# Mutating a nanobody against a Marinobacter DUF4268 domain-containing protein

Target sequence: MNYRFFVNQSNYPVCVVDDAKAFGHFLSFEFVPRRLEELESAIKRTQVGLKEELEVERTDAVLTFRPDKMVELDFFEGDNEGGSEITSLADFRSLFNDWVNFLEHEWRRNPSGTVS

Starting nanobody, numbered sequentially along the chain: QVQLVESGGGLVQAGGSLRLSCAASGYDSYVFNYGWFRQAPGKEREGVAAMRAYGSGTLYADSVKGRFTISRDKGKNTVYLQMDSLKPEDTATYYCAAEVVTPEDSLEWHWGQGTQVTVSS

Predicted complex (target, then binder):
């Protein structure tokens, strides 16, 4: 996974993942600070062999933590197509930990402003 | 580099409908959002509609909410604006747009050349 983070001109944190564009997009818009605890809990449950599903954008995008240590994101792409991106749990955890670190140290976390 | 070419503009009577199309190429660009902007003579360009490149999120200007619908057919690399219940106030040049990640790590809107929509009373 090749990824990078930056803060855009409107002071919003952005995640770019070159080989998994939907993961980067949804991490930027949906997994902001207020949802990090929910995501961390799903990761931990999957590590003990449990399946987890998170609704990312209501029923229009779902993140599944699979018992086989894969993370799957299913989403709409335009009006008439669906898409799927899959990565390992290990790679997703690295991305997640680096994202959390970026938000806390580079973007300057604000508990009352964790929603973007 | 993303390229955007609009079509489907024209003259239509108030209360009528028109569908704009936007051929989007340069698909290897990292696009976060697609949108439509418009500019009437003597006015500033304004956002009309936008949609996420991934997922189903949309946003509309209050003046067009309920009348205009943005959509995208990824298989055809085409973004649409369906405009219903048109009013003379909707007369403008309409621009297709894409918000892309730049090599300098920023998000920037790129626009097409525009297509004219004229609504007669």
């Amino acid at each position: 996974m090749n990824y990078r983070f930056f803060v855009n001109q409107s002071n919003y944190p952005v995640c770019v993942v070159d080989d998994a564009k939907a993961f980067g997009h949804f991490l930027s818009f949906e997994f902001v600070p207020r949802r990090l605890e929910e995501l961390e809990s799903a990761i931990k449950r999957t590590q003990v062999g449990l399946k987890e599903e998170l609704e990312v954008e209501r029923t229009d995008a779902v993140l599944t933590f699979r018992p086989d240590k894969m993370v799957e994101l299913d989403f709409f792409e335009g009006d008439n197509e669906g898409g799927s991106e899959i990565t390992s749990l290990a790679d997703f955890r690295s991305l997640f930990n680096d994202w959390v670190n970026f938000l806390e140290h580079e973007w300057r976390r604000n508990p009352s402003g964790t929603v973007s | 580099q993303v390229q955007l070419v609009e079509s489907g503009g024209g003259l239509v009577q108030a209360g009528g409908s028109l569908r704009l199309s936007c051929a989007a190429s340069g698909y290897d660009s990292y696009v976060f959002n697609y949108g439509w902007f418009r500019q009437a003579p003597g006015k500033e360009r304004e956002g009309v509609a936008a949609m996420r490149a991934y997922g189903s999120g949309t946003l509309y200007a209050d003046s067009v909410k309920g009348r205009f619908t943005i959509s995208r057919d990824k298989g055809k690399n085409t973004v649409y604006l369906q405009m219903d219940s048109l009013k003379p106030e909707d007369t403008a040049t309409y621009y297709c747009a894409a918000e892309v990640v730049t090599p300098e790590d920023s998000l920037e809107w790129h626009w097409g050349q525009g297509t004219q929509v004229t609504v007669s009373s």

All structures and binding effects here were computed, not measured, and may be mistaken.

## Y30W + G55V

With Y30W + G55V, the nanobody was predicted to bind much more weakly than the starting baseline. In CDR1, Tyr30 had rested against target Val16 and Lys21, hydrogen bonding to the latter's backbone. In CDR2, Gly55 had shared a backbone hydrogen bond with target Phe76. The candidate could not be placed reliably, and neither mutation could be singled out.

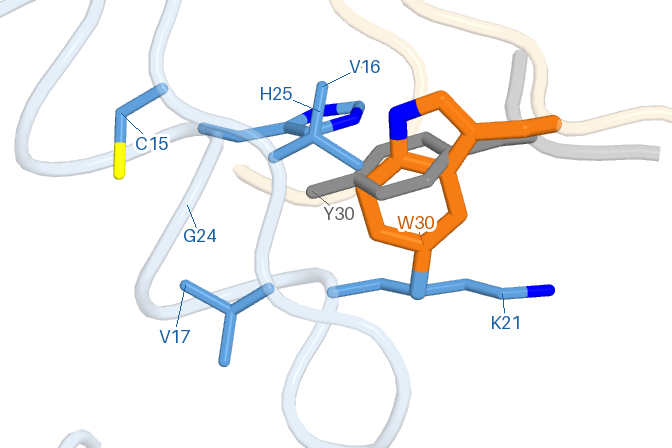
Y30W near target Val16 and Lys21, with the old side chain gray, the new one orange and target residues blue. In every panel, a dashed line is a polar contact in that particular model; the text goes by what most predictions agree on, which may be fewer bonds.

## F32L

F32L made predicted binding far weaker. CDR1's Phe32 had lain against target Val14 and Phe29, and with leucine no dependable binding position emerged. Leucine is also hydrophobic, so the ring's size and flat shape probably mattered.

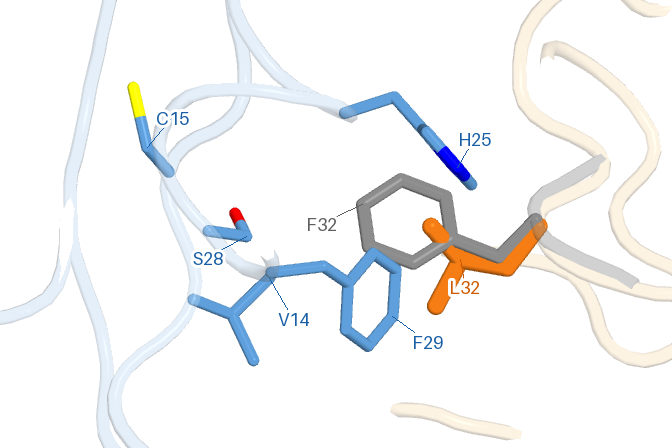
F32L, overlaid on the earlier design's pose, near target Val14 and Phe29.

## G55F

The G55F candidate was predicted to bind more tightly and became the baseline. In place of glycine's backbone bond to target Phe76, the new ring nestled among target His25, Phe26, Ala61 and Phe75, probably burying a largely nonpolar patch. Binder Ser29 and Tyr30 also gained contacts with target Lys21 and Val17, respectively.

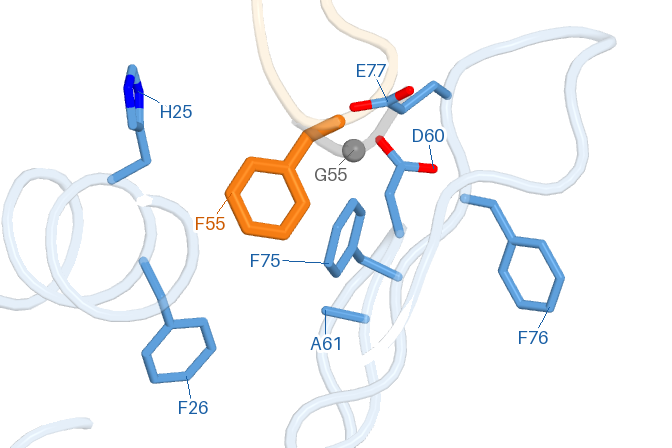
G55F among target His25, Phe26, Ala61 and Phe75.

## Y30D + T58K

Predicted binding was stronger with Y30D + T58K, and both were carried forward. Tyr30 had touched target Val16, Val17, Lys21 and His25. The smaller Asp30 kept Lys21 and hydrogen bonded to His25, a plausible fit for an acid beside these basic side chains. CDR2 position 58 made no lasting contact before or after, and the two mutations' contributions were not separated.

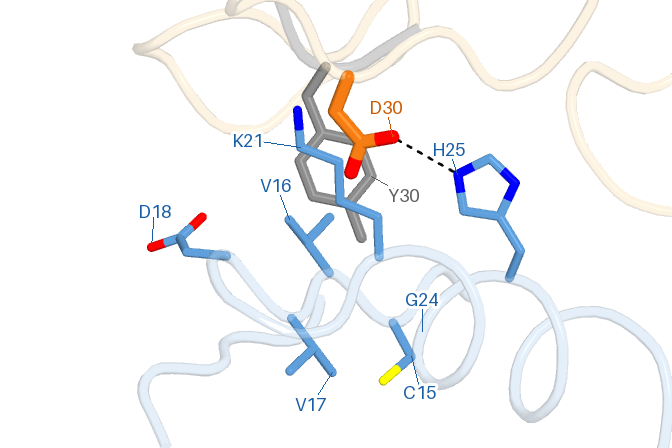
Y30D beside target Val16, Val17, Lys21 and His25.

## F32L + Y54F

F32L + Y54F was predicted to bind far more weakly. Binder Phe32 had contacted target Val14 and His25, while CDR2's Tyr54 had lain against target Lys21, Ala22, His25 and Phe75. The candidate's placement was uncertain. Since F32L alone had been very damaging earlier, this revealed little about the tyrosine hydroxyl.

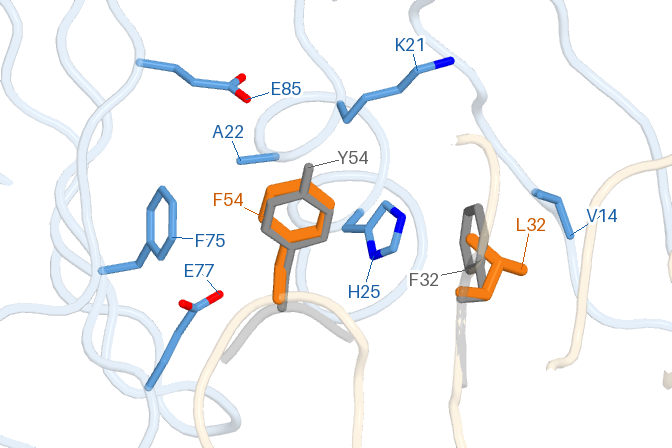
F32L + Y54F near target Val14, Lys21, Ala22, His25 and Phe75.

## F32Q

F32Q weakened predicted binding. The binder's glutamine hydrogen bonded to target His25 but gave up the ring's packing there and on Val14. As with leucine, the aromatic surface seemed hard to replace.

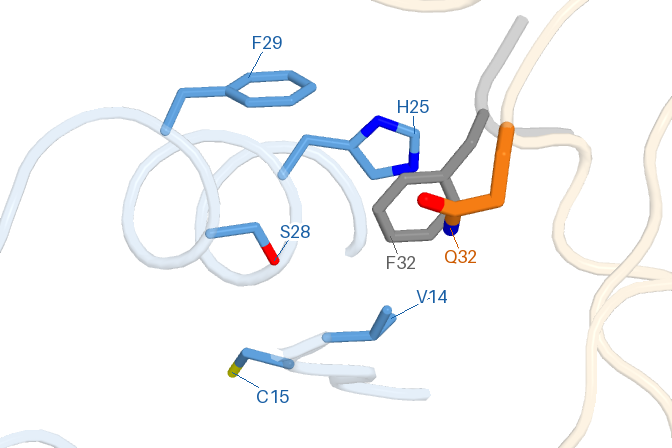
F32Q near target Val14, His25 and Phe29.

## V31N

With V31N in CDR1, predicted binding was weaker. Valine and asparagine both only grazed target His25, so the contacts did not explain the loss.

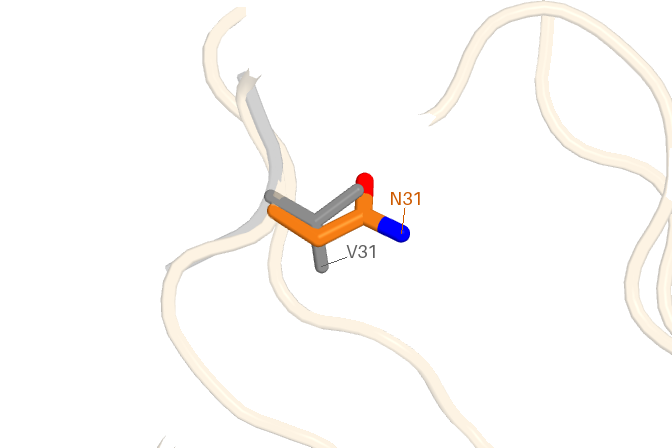
V31N, with no target residue close enough to be drawn.

## V101W + D105Y

The CDR3 pair V101W + D105Y left predicted binding much weaker. Val101 had touched target Val16, and Asp105 had formed a salt bridge with target Arg4 while leaning on Phe6. No trustworthy complex was obtained. Added bulk, the lost charge or both could have been responsible.

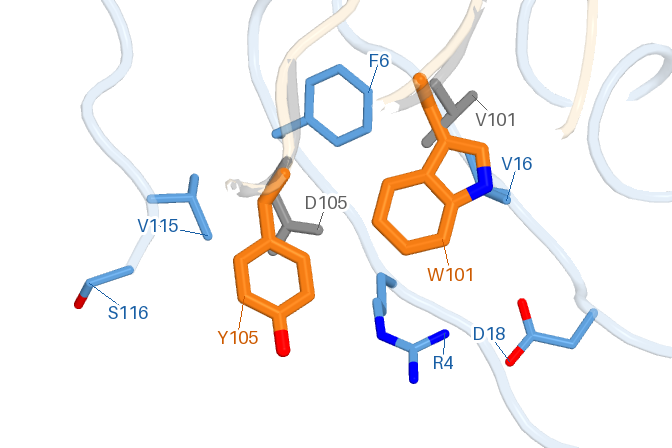
V101W + D105Y near target Arg4, Phe6 and Val16.

## S56L

S56L in CDR2 left predicted binding about the same and was not kept. Serine's hydrogen bond to target Asp60 gave way to leucine packing against Asp60, Phe76 and Gly78, apparently an even trade.

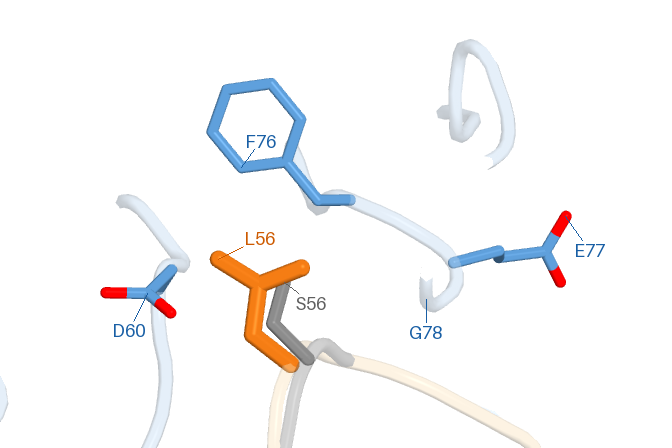
S56L beside target Asp60, Phe76 and Gly78.

## F32T + L107H

The nanobody carrying F32T + L107H was predicted to bind much more weakly. Phe32 had covered target Val14 and His25, and CDR3's Leu107 had met target Phe6 and Val14. The candidate found no convincing position. Both mutations made Val14's partners more polar, a possible cause, though neither was tried alone.

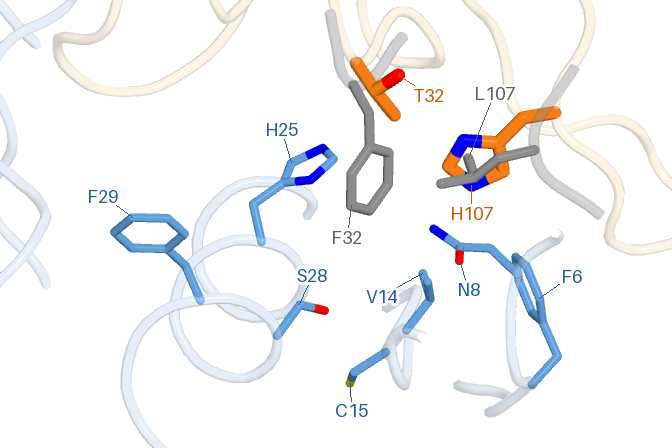
F32T + L107H around target Phe6, Val14 and His25.

## F55A

F55A gave weaker predicted binding. Binder Phe55 had reached target His25, Phe26, Phe29, Thr59, Ala61 and Phe75. Alanine kept only Thr59, and its backbone hydrogen bonds to target Phe76 and Gly78 apparently could not compensate. This mirrored G55F and supported the value of the ring.

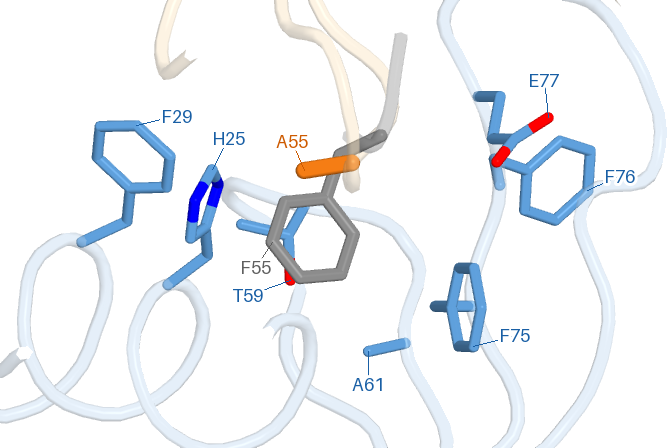
F55A near target His25, Phe29, Thr59, Ala61 and Phe75.

## D30W + R52W

Predicted binding was far weaker for D30W + R52W. Binder Asp30 had engaged target Lys21 and His25, while CDR2's Arg52 had lain against target Phe29 and hydrogen bonded to the backbone of Arg58. The complex could not be modelled with confidence. The tryptophans may have crowded the interface or removed useful polar bonds.

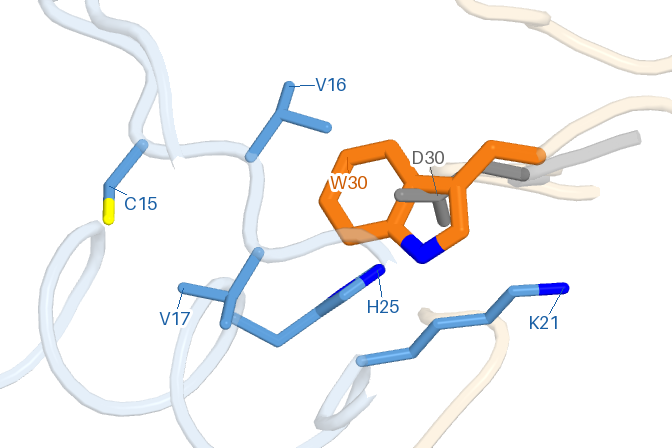
D30W near target Val16, Lys21 and His25.

## D28I + A53V + Y54K

Together, D28I + A53V + Y54K were predicted to make the nanobody bind more weakly. CDR1 position 28 lost its faint contact with target Lys21. CDR2 position 53 still brushed target Glu77 but no longer His25. Binder Lys54 kept tyrosine's neighbours, though it may have fitted them less well and brought a positive charge near target Lys21. No single mutation could be blamed.

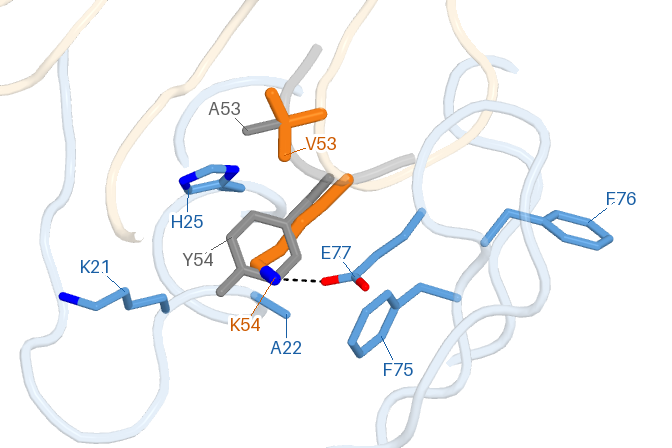
A53V + Y54K near target Lys21, Ala22, His25, Phe75 and Glu77.

## S106N

Predicted binding was essentially unchanged by S106N in CDR3, so the baseline stayed. Serine had skimmed target Phe6, whereas asparagine rested against target Gln9, a contact that seemed to add little.

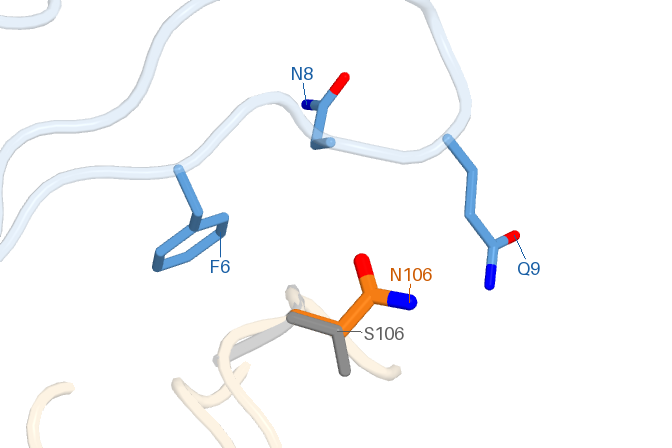
S106N near target Phe6, Asn8 and Gln9.

## V31L + D105N

V31L + D105N was predicted to bind far more weakly. Binder Leu31, like valine, scarcely reached target His25. Binder Asn105 still touched target Arg4 and Phe6, but the salt bridge to Arg4 became a hydrogen bond. The lost charge was a plausible cause, although V31N had shown that position 31 was sensitive too.

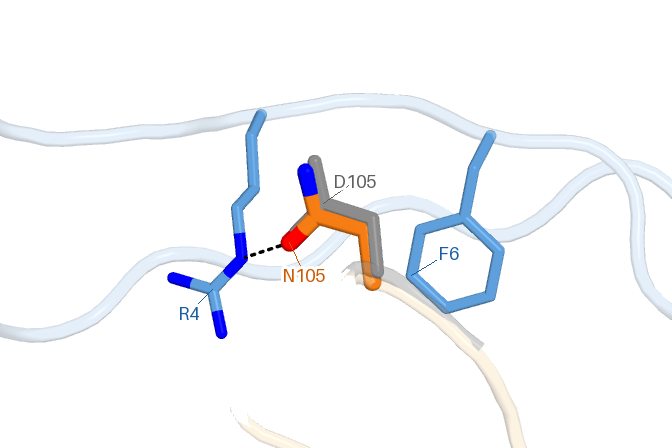
D105N beside target Arg4 and Phe6.

## Y34F + A53T + S106E

With Y34F + A53T + S106E, the nanobody was predicted to bind more tightly, and all three entered the baseline. CDR1 position 34 had no persistent target contact either way. Binder Thr53 lightly touched target Phe76 and Gly78 as well as alanine's neighbours, His25 and Glu77. Binder Glu106 reached target Asn8 and Gln9, hydrogen bonding to the Gln9 backbone. That longer reach may have helped, but the gain belonged to the trio.

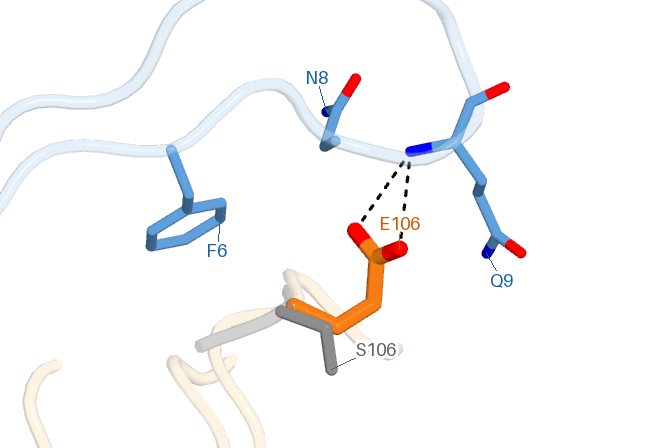
S106E near target Phe6, Asn8 and Gln9.

## What this target wants from a binder

The best design combined Y30D, Y34F, A53T, G55F, T58K and S106E. It was predicted to bind much more tightly than the starting nanobody, with moderate confidence in the modelled interface.

Final sequence: QVQLVESGGGLVQAGGSLRLSCAASGYDSDVFNFGWFRQAPGKEREGVAAMRTYFSGKLYADSVKGRFTISRDKGKNTVYLQMDSLKPEDTATYYCAAEVVTPEDELEWHWGQGTQVTVSS

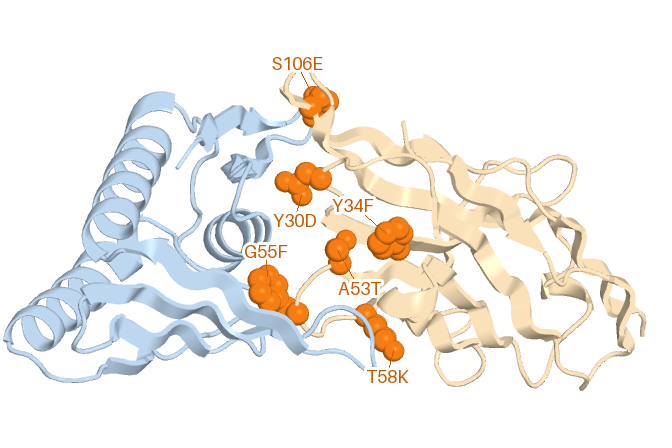
The final complex, with the target pale blue, the binder pale orange and side chains that differ from the start as orange spheres.

The predictions most clearly favored two aromatic side chains on the binder: Phe32 against target Val14, His25 and Phe29, and Phe55 against the patch around target Phe26, Ala61 and Phe75. Binder Tyr54 added packing beside target His25, while Val101 and Leu107 covered nonpolar residues on the target's strands, though these three were only ever changed alongside other positions.

Around this core, the favored design paired binder Asp30 with target Lys21 and His25, Arg52 with target Phe29 and the Arg58 backbone, Asp105 with target Arg4, and Glu106 with target Asn8 and Gln9. Binder Lys58 ended up in a salt bridge with target Asp79, and framework Arg72 and Lys74 with target Glu77. None of these pairings was tested in isolation.

The predictions argued against removing the ring at binder position 32 or 55, and against replacing Val31 with asparagine. More tentatively, they disfavored neutralizing Asp105 or introducing tryptophan at 30, 52 or 101. Added contact alone, as with S56L and S106N, did not ensure stronger predicted binding.